# Side-chain requirements of a minibinder against a bacterial sorting domain

A protein surface that mixes greasy and polar groups poses a double problem: a binder must bury the former without leaving the latter stripped of water and unpaired. The site studied here, on a secretion system C-terminal sorting domain-containing protein from unclassified Bacteroidota, was such a surface, with aromatic, aliphatic and charged residues spread over β-strands and loops. All structures and outcomes were computed, and none was measured in an assay.

Target sequence: MFFVLFARSRLSYPNPSSGQVTVRYALPEAAHVEMALFDMLGRRMQELASESQSARSHRLTFDTEGLSSGMYFIHMRADDFTATQAVTIVK

Starting minibinder, 65 residues: DVEFSRYLSFTFKTKDGKYYYALILYSEDGKVKKMMVIEITEEESKEYKSGNASVMIELFNRVKQ

Co-folded model of the target and the binder:
Amino acid sequence: MFFVLFARSRLSYPNPSSGQVTVRYALPEAAHVEMALFDMLGRRMQELASESQSARSHRLTFDTEGLSSGMYFIHMRADDFTATQAVTIVK
Amino acid sequence: DVEFSRYLSFTFKTKDGKYYYALILYSEDGKVKKMMVIEITEEESKEYKSGNASVMIELFNRVKQ
Repeated sequence: MFFVLFARSRLSYPNPSSGQVTVRYALPEAAHVEMALFDMLGRRMQELASESQSARSHRLTFDTEGLSSGMYFIHMRADDFTATQAVTIVK
Repeated sequence: DVEFSRYLSFTFKTKDGKYYYALILYSEDGKVKKMMVIEITEEESKEYKSGNASVMIELFNRVKQ
């Protein structure tokens, strides 16, 4: 199973200017997707997805308003496939 | 502002039974700029897949050395 995971910033400035992160990925086959955001101390900050998803390209957007500046990891599991992407939030 | 890191990581196993951790750096246009790979243990691979944050961070730091 092969797919691509990456995140892009979409910011609303100034107010309500909490940043948004868009994660794009493609599933080559339907899978149960679990996706979560972690900080550098290993704390689970947010559940981003926990559901079955179809075989296609997906977009998921989450708000960074409650997050401090710093590096975070987006961890994705799609059935037996696992990948992690680092993201830096700057406030 | 939110800045994306273009690092993507994953683990894989080869036919000879060895486990690896790969870290890929992408450019903004989606091309691979750098690929780094280290050999890891089966236990590290399992812990990465389970979402163990300590292992995810450790492997990320180790492969960049």

The starting design had no reliably predicted binding pose. Each trial mutated the best design so far, termed the incumbent, and was compared with it. All mutations were in the binder.

Trial 1. The interaction made by the R6Q+Y48T variant was predicted to lose strength against the starting design. The mutations removed a loop charge and an aromatic ring from the first helix. Neither design docked convincingly, so no contact could explain the difference.

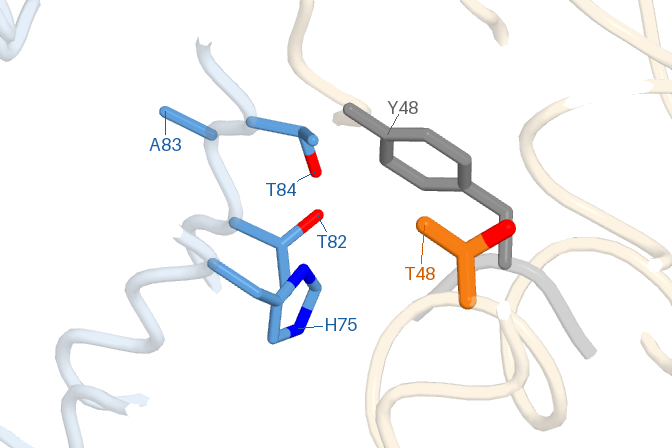
Y48T beside target H75, T82 and T84, with the old side chain gray, the new one orange and target residues blue, as in all close-ups. The close-ups each come from a single predicted structure, whose polar contacts are dashed; the text follows the consensus of the predictions, so the two can differ.

Trial 2. Incorporating L8I+K49R+A53G greatly boosted predicted affinity, and this variant became the incumbent. A well-defined pose appeared. R49, in the first helix, packed against target T82 and hydrogen-bonded through its backbone to target R77 and through its side chain to the backbone of target D80. I8, in the first strand, only grazed target T84 and Q85, as G53 in the second helix did target F38 and G42. Arginine's reach and glycine's small size may both have helped, but their effects were not separated.

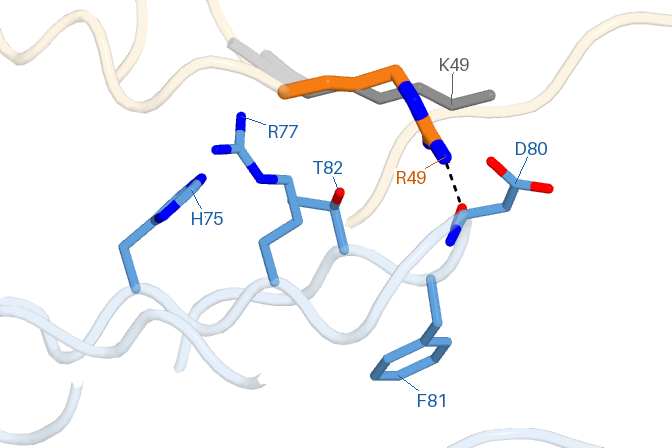
K49R with target R77, D80 and T82.

Trial 3. Introduced into this binder, D1Y+V2I+G53H was a large setback for predicted binding. No dependable pose remained. In the incumbent, D1 had paired its backbone with target V90, and V2 had packed against target S9, V21 and I89. Enlarging these terminal residues may have disturbed them, or histidine may not have fitted where G53 approached the target.

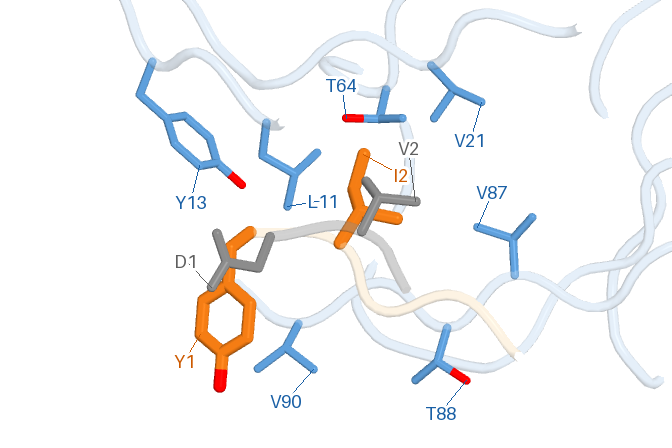
D1Y and V2I with target V21, T88 and V90.

Trial 4. D1F+V2L+F4I+G53H was, by prediction, a severe regression from the incumbent. The pose again became uncertain, including the packing of loop residue F4 against target A7, R8, V21 and V87. G53H was shared with the previous trial, but so were changes at positions 1 and 2.

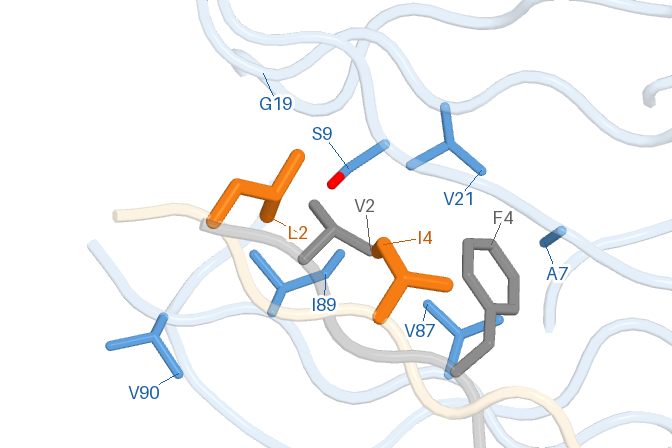
V2L and F4I with target A7, V21, V87 and I89.

Trial 5. In the model, D1W+G53D appeared to leave the binder far worse at binding the target, with no settled pose. Aspartate would have placed a charge near target F38, a poor partner for it. An aromatic residue at position 1 had again accompanied the loss of G53, so either could have been responsible.

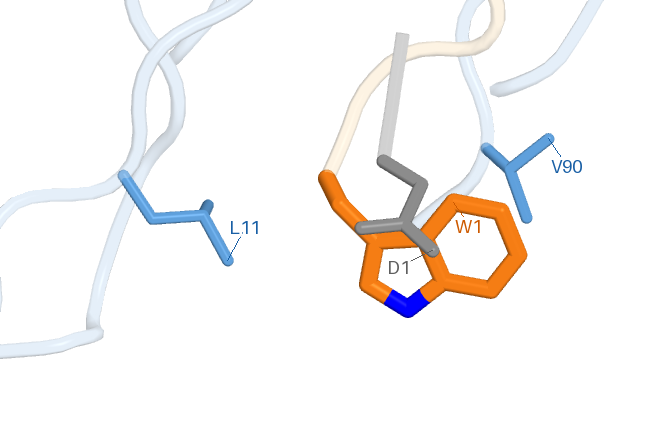
D1W with target L11 and V90.

Trial 6. The F4I+F10V interaction was predicted to lose strength against the incumbent. I4 kept its packing on target A7, R8 and V87 but no longer reached target V21. In the first strand, V10 replaced a faint contact with target T82 by packing on target A83, and I8 gained packing on target Q85. Those gains suggested that the cost lay in removing the ring at position 4.

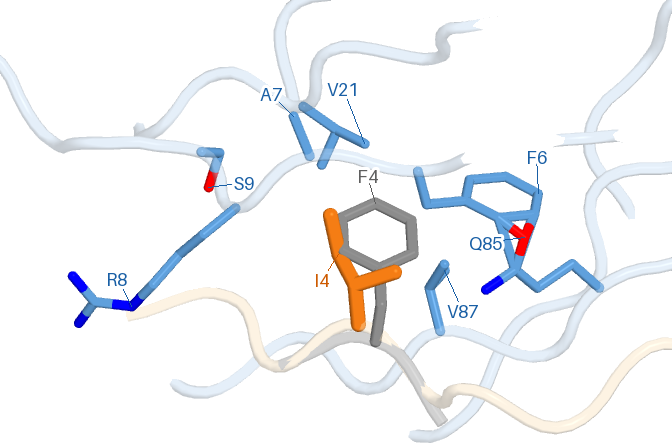
F4I with target A7, R8, V21 and V87.

Trial 7. Incorporating F4M+R49E+F60Q sharply reduced predicted affinity. The model could no longer place the binder with confidence. Glutamate could not donate the bond that R49 had made to the backbone of target D80, and it brought like charges together. Glutamine replaced a second-helix ring that had packed on target F73, and F4 lost its ring too. Any of these changes could have contributed.

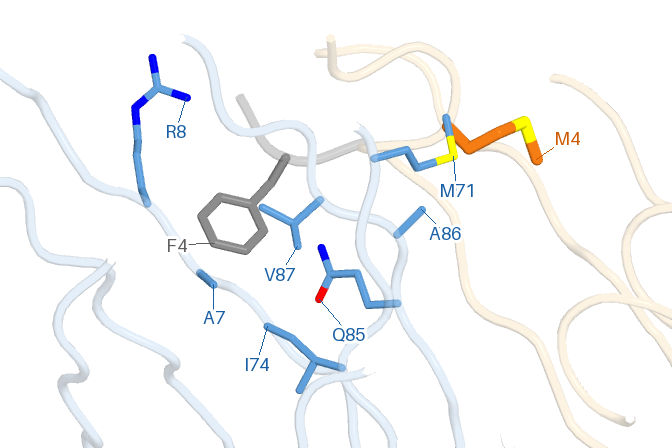
F4M, laid onto the earlier design's pose, with target A7, R8 and V87.

Trial 8. E3Q+Y7F+F10V+F60I was a setback for modelled binding. Q3 preserved the backbone pairing with target T88. In the first strand, F7 packed on target F73 and A86 but lacked the backbone hydrogen bond that Y7 had made with A86. V10 packed on target F81 and A83, I60 still met target F73, and Y48 gained packing on target H75. The added packing may not have compensated for weaker strand pairing.

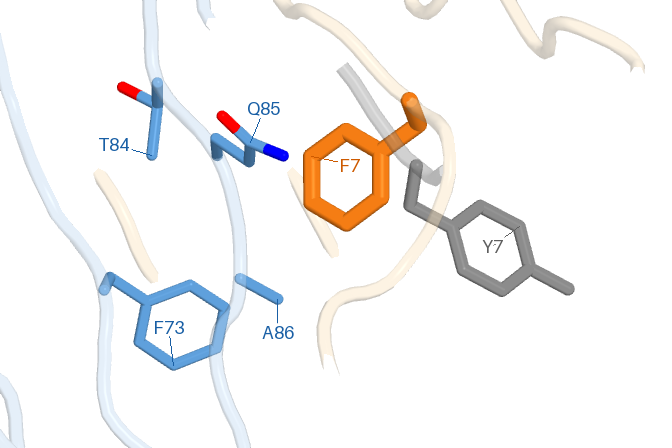
Y7F with target F73, Q85 and A86.

Trial 9. G51Q+G53S+F60I represented a large predicted regression from the incumbent, and no reliable pose survived. G51, in the loop between the helices, had lain lightly against target F38 and H75. Because F60I had been compatible with docking in trial 8, suspicion fell on the glycine replacements, which could have crowded the target or strained the binder's turn.

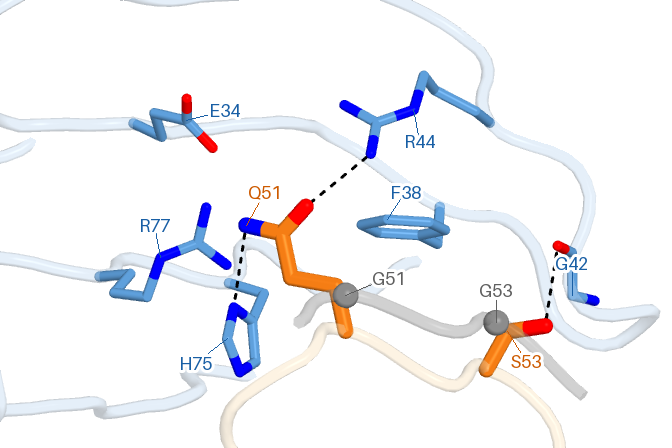
G51Q and G53S with target F38, G42 and H75.

Trial 10. In the model, F4P+M56I left the binder worse at binding the target. Proline retained only target R8 from the packing partners of F4. In the second helix, I56 covered target F38 and H75 as methionine had, and Y48 gained packing on H75. The depleted contact at position 4 was the likelier cause.

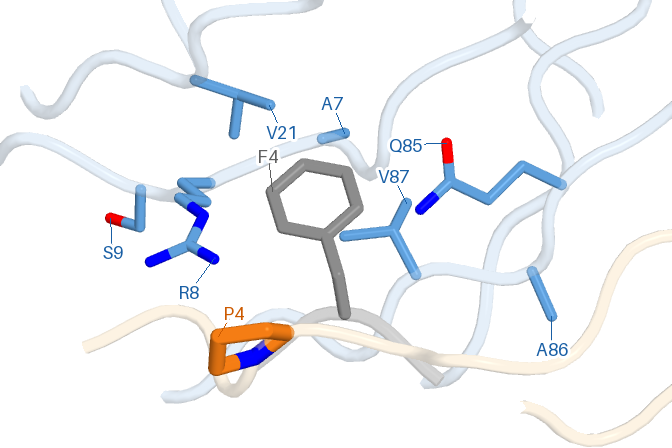
F4P with target A7, R8, V21 and V87.

Trial 11. The R49K+M56I interaction roughly kept the predicted strength of the incumbent, which was retained. K49 preserved the backbone bond to target R77 but lost the contacts with target D80 and T82. I56 still packed on target F38 and H75, while I8 and Y48 gained packing on target Q85 and H75, respectively. Arginine was therefore not indispensable, although the gains may have masked a cost.

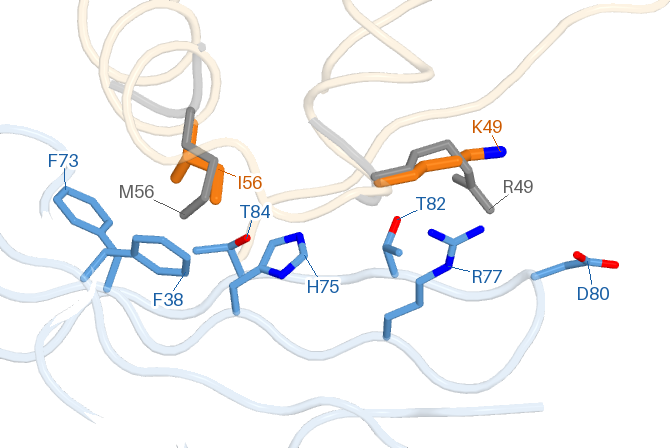
R49K and M56I with target F38, H75, R77, D80 and T82.

Trial 12. Incorporating F10A+S50P+I57V greatly reduced predicted affinity and left the pose unresolved. F10 and S50 had only brushed target T82 and R77, respectively, whereas I57, in the second helix, had packed on target M40, G42 and F73. Proline, lacking an amide hydrogen, may have distorted the first helix beside R49, though both other mutations also removed hydrophobic bulk.

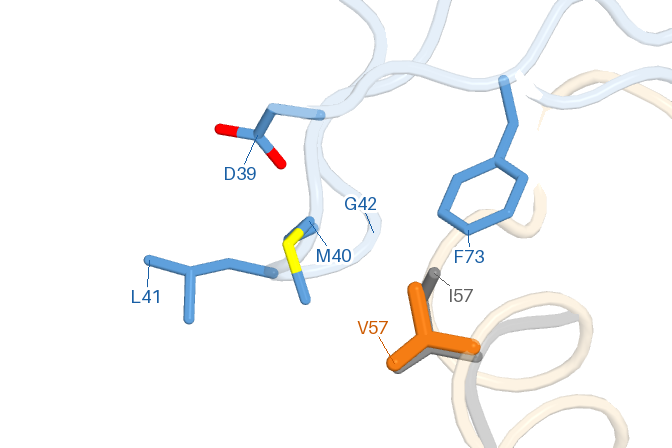
I57V, laid onto the earlier design's pose, with target M40, G42 and F73.

Trial 13. Introduced into the incumbent, S5W+M56Q was a major setback for predicted binding. No credible pose was found. Loop residue S5 had hydrogen-bonded through its backbone to target Q85 and A86, where tryptophan may have been too bulky. Glutamine at position 56 would have put a polar amide against target F38, which nonpolar methionine and isoleucine had both covered.

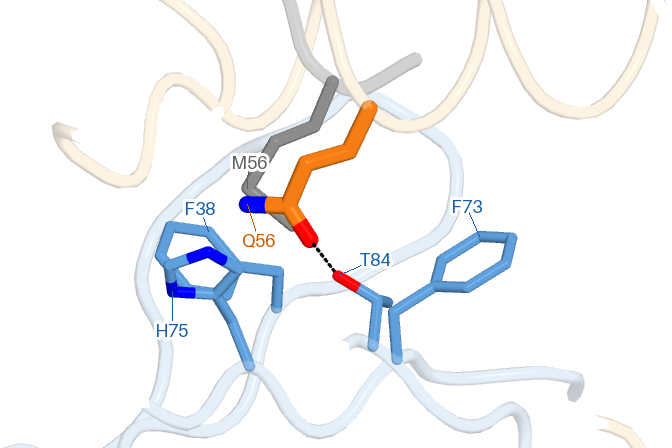
M56Q with target F38, F73 and H75.

Trial 14. F4W+Y7H+G51V was a steep predicted regression from the incumbent, again without a trustworthy pose. The mutations enlarged the ring beside target V87, altered the residue paired with target A86 and put a branched side chain in the turn near target F38. Crowding was plausible but could not be assigned to one position.

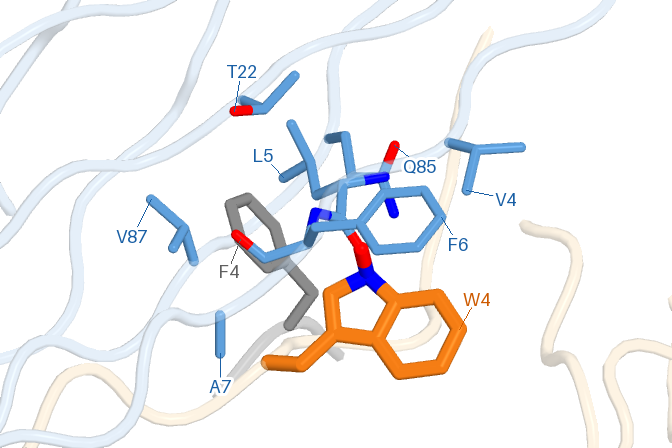
F4W with target A7, Q85 and V87.

Trial 15. In the model, E3D+R49Q left the binder worse at binding the target. Loop residue D3 lost the backbone pairing with target T88, and the neighbouring V2 left target V21. Q49 kept the contacts with target R77 and T82 but not D80. Since the D80 bond had also been lost at no net cost in trial 11, the loosened N-terminus may have mattered more.

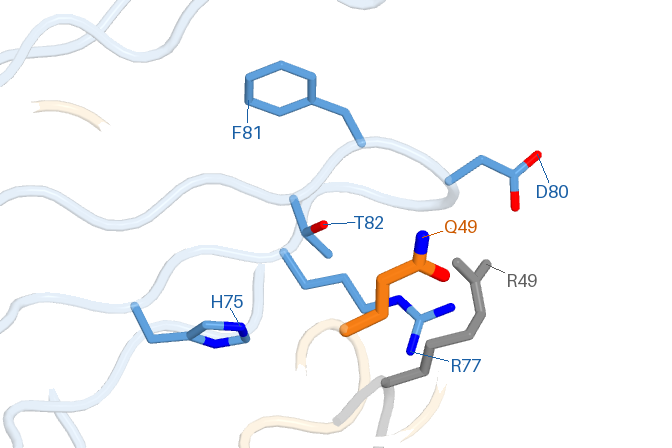
R49Q with target R77, D80 and T82.

Trial 16. The Y7M+I57V interaction gained predicted strength over the incumbent, and both mutations were carried forward. M7 kept the backbone bond with target A86 and added packing on it, suggesting that a flexible nonpolar chain suited this strand position. The smaller V57 gave up target G42 but held M40 and F73. S5 gained a side-chain bond to the backbone of target A86, and M56 reached target F73. I57V alone was thus unlikely to explain trial 12.

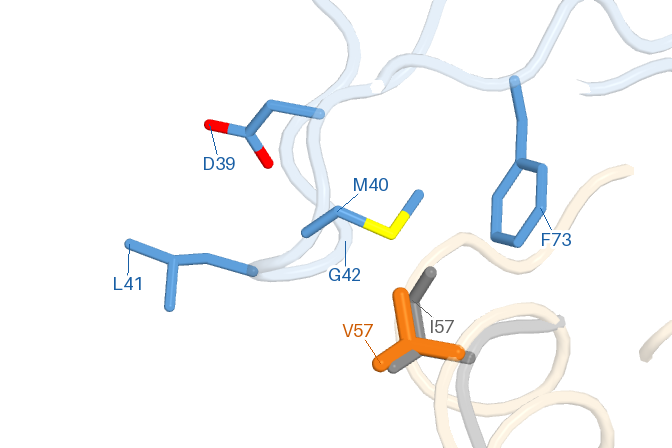
I57V with target M40, G42 and F73.

Trial 17. Incorporating F10V+I24T boosted predicted affinity, giving a new incumbent. V10 again exchanged a glancing contact with target T82 for packing on target A83, as might suit a branched residue that favors strands. M7 gained target M71, although R49 lost its backbone bond to target R77. Position 24, in the second strand, made no persistent target contact before or after, so any contribution was probably indirect. The losses in trials 6 and 8 now seemed more likely due to the mutations accompanying F10V.

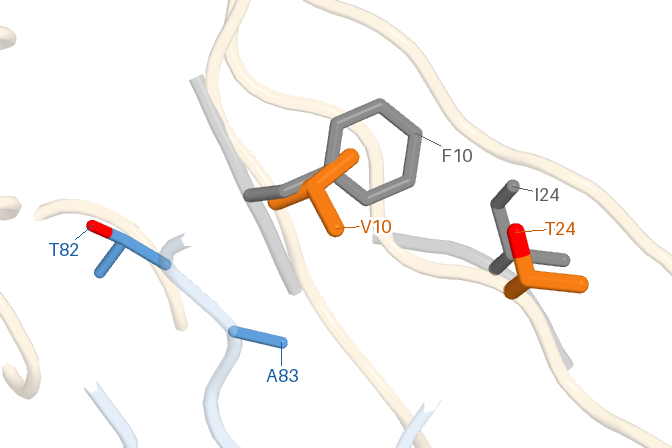
F10V and I24T with target T82 and A83.

Trial 18. Introduced into this binder, S5D+T11V+S50A+M56I was an improvement for predicted binding and was retained. Position 5, by then only skimming target A86, formed a backbone bond to target Q85. V11 stayed clear of the target, A50 remained marginal to target H75 and R77, and I56 kept the packing on target F38, F73 and H75. F4 gained target T88 and R49 recovered its bond to target R77, while F60 lost target M40. Valine and alanine may have stabilized their strand and helix, but no mutation could be credited alone.

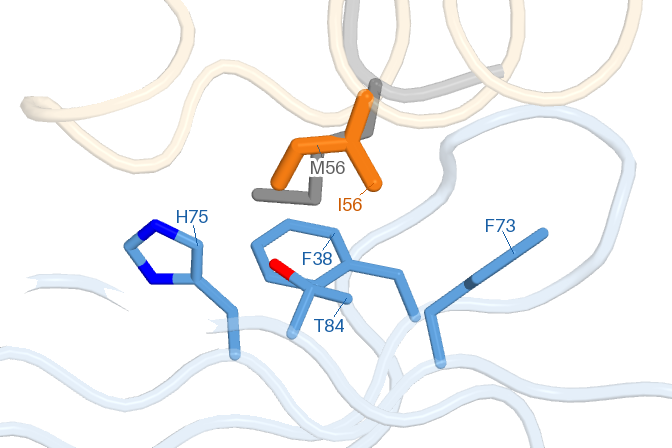
M56I with target F38, F73 and H75.

The design from trial 18 was the best overall, with a confidently modelled interface and far better predicted binding than the start. It carried the mutations of trials 2, 16, 17 and 18.

Final sequence: DVEFDRMISVVFKTKDGKYYYALTLYSEDGKVKKMMVIEITEEESKEYRAGNGSVIVELFNRVKQ

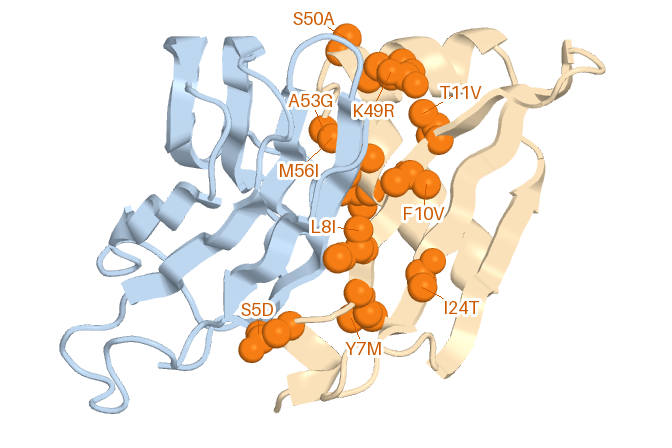
The final complex, with the target pale blue, the binder pale orange and side chains that differ from the start as orange spheres.

The predictions favored a binder that paired a strand with the target and covered the adjacent hydrophobic face with a helix. Binder M7 and S9 made backbone bonds with target A86 and T84, supported by nonpolar I8 and V10 on target Q85 and A83, and by F4 and R6 on target T88 and F6. Binder I56, V57 and F60 covered target F38, M40, M71, F73 and H75, a patch that favored medium-sized aliphatic chains and an aromatic ring. At the polar margin, binder Y48 packed on target T82 and T84 and hydrogen-bonded to T84 and H75, while R49 engaged target R77 and D80. These positions appeared to suit tyrosine and a long basic residue, respectively.

The predictions also favored keeping binder F4 and the glycines at 51 and 53, since every variant replacing them fared worse. They argued against polar residues at binder positions 56 and 60, glutamate at 49, proline at 50 and bulky aromatics at 1 and 5. Because mutations were always tested in combination, each of these preferences remained an inference.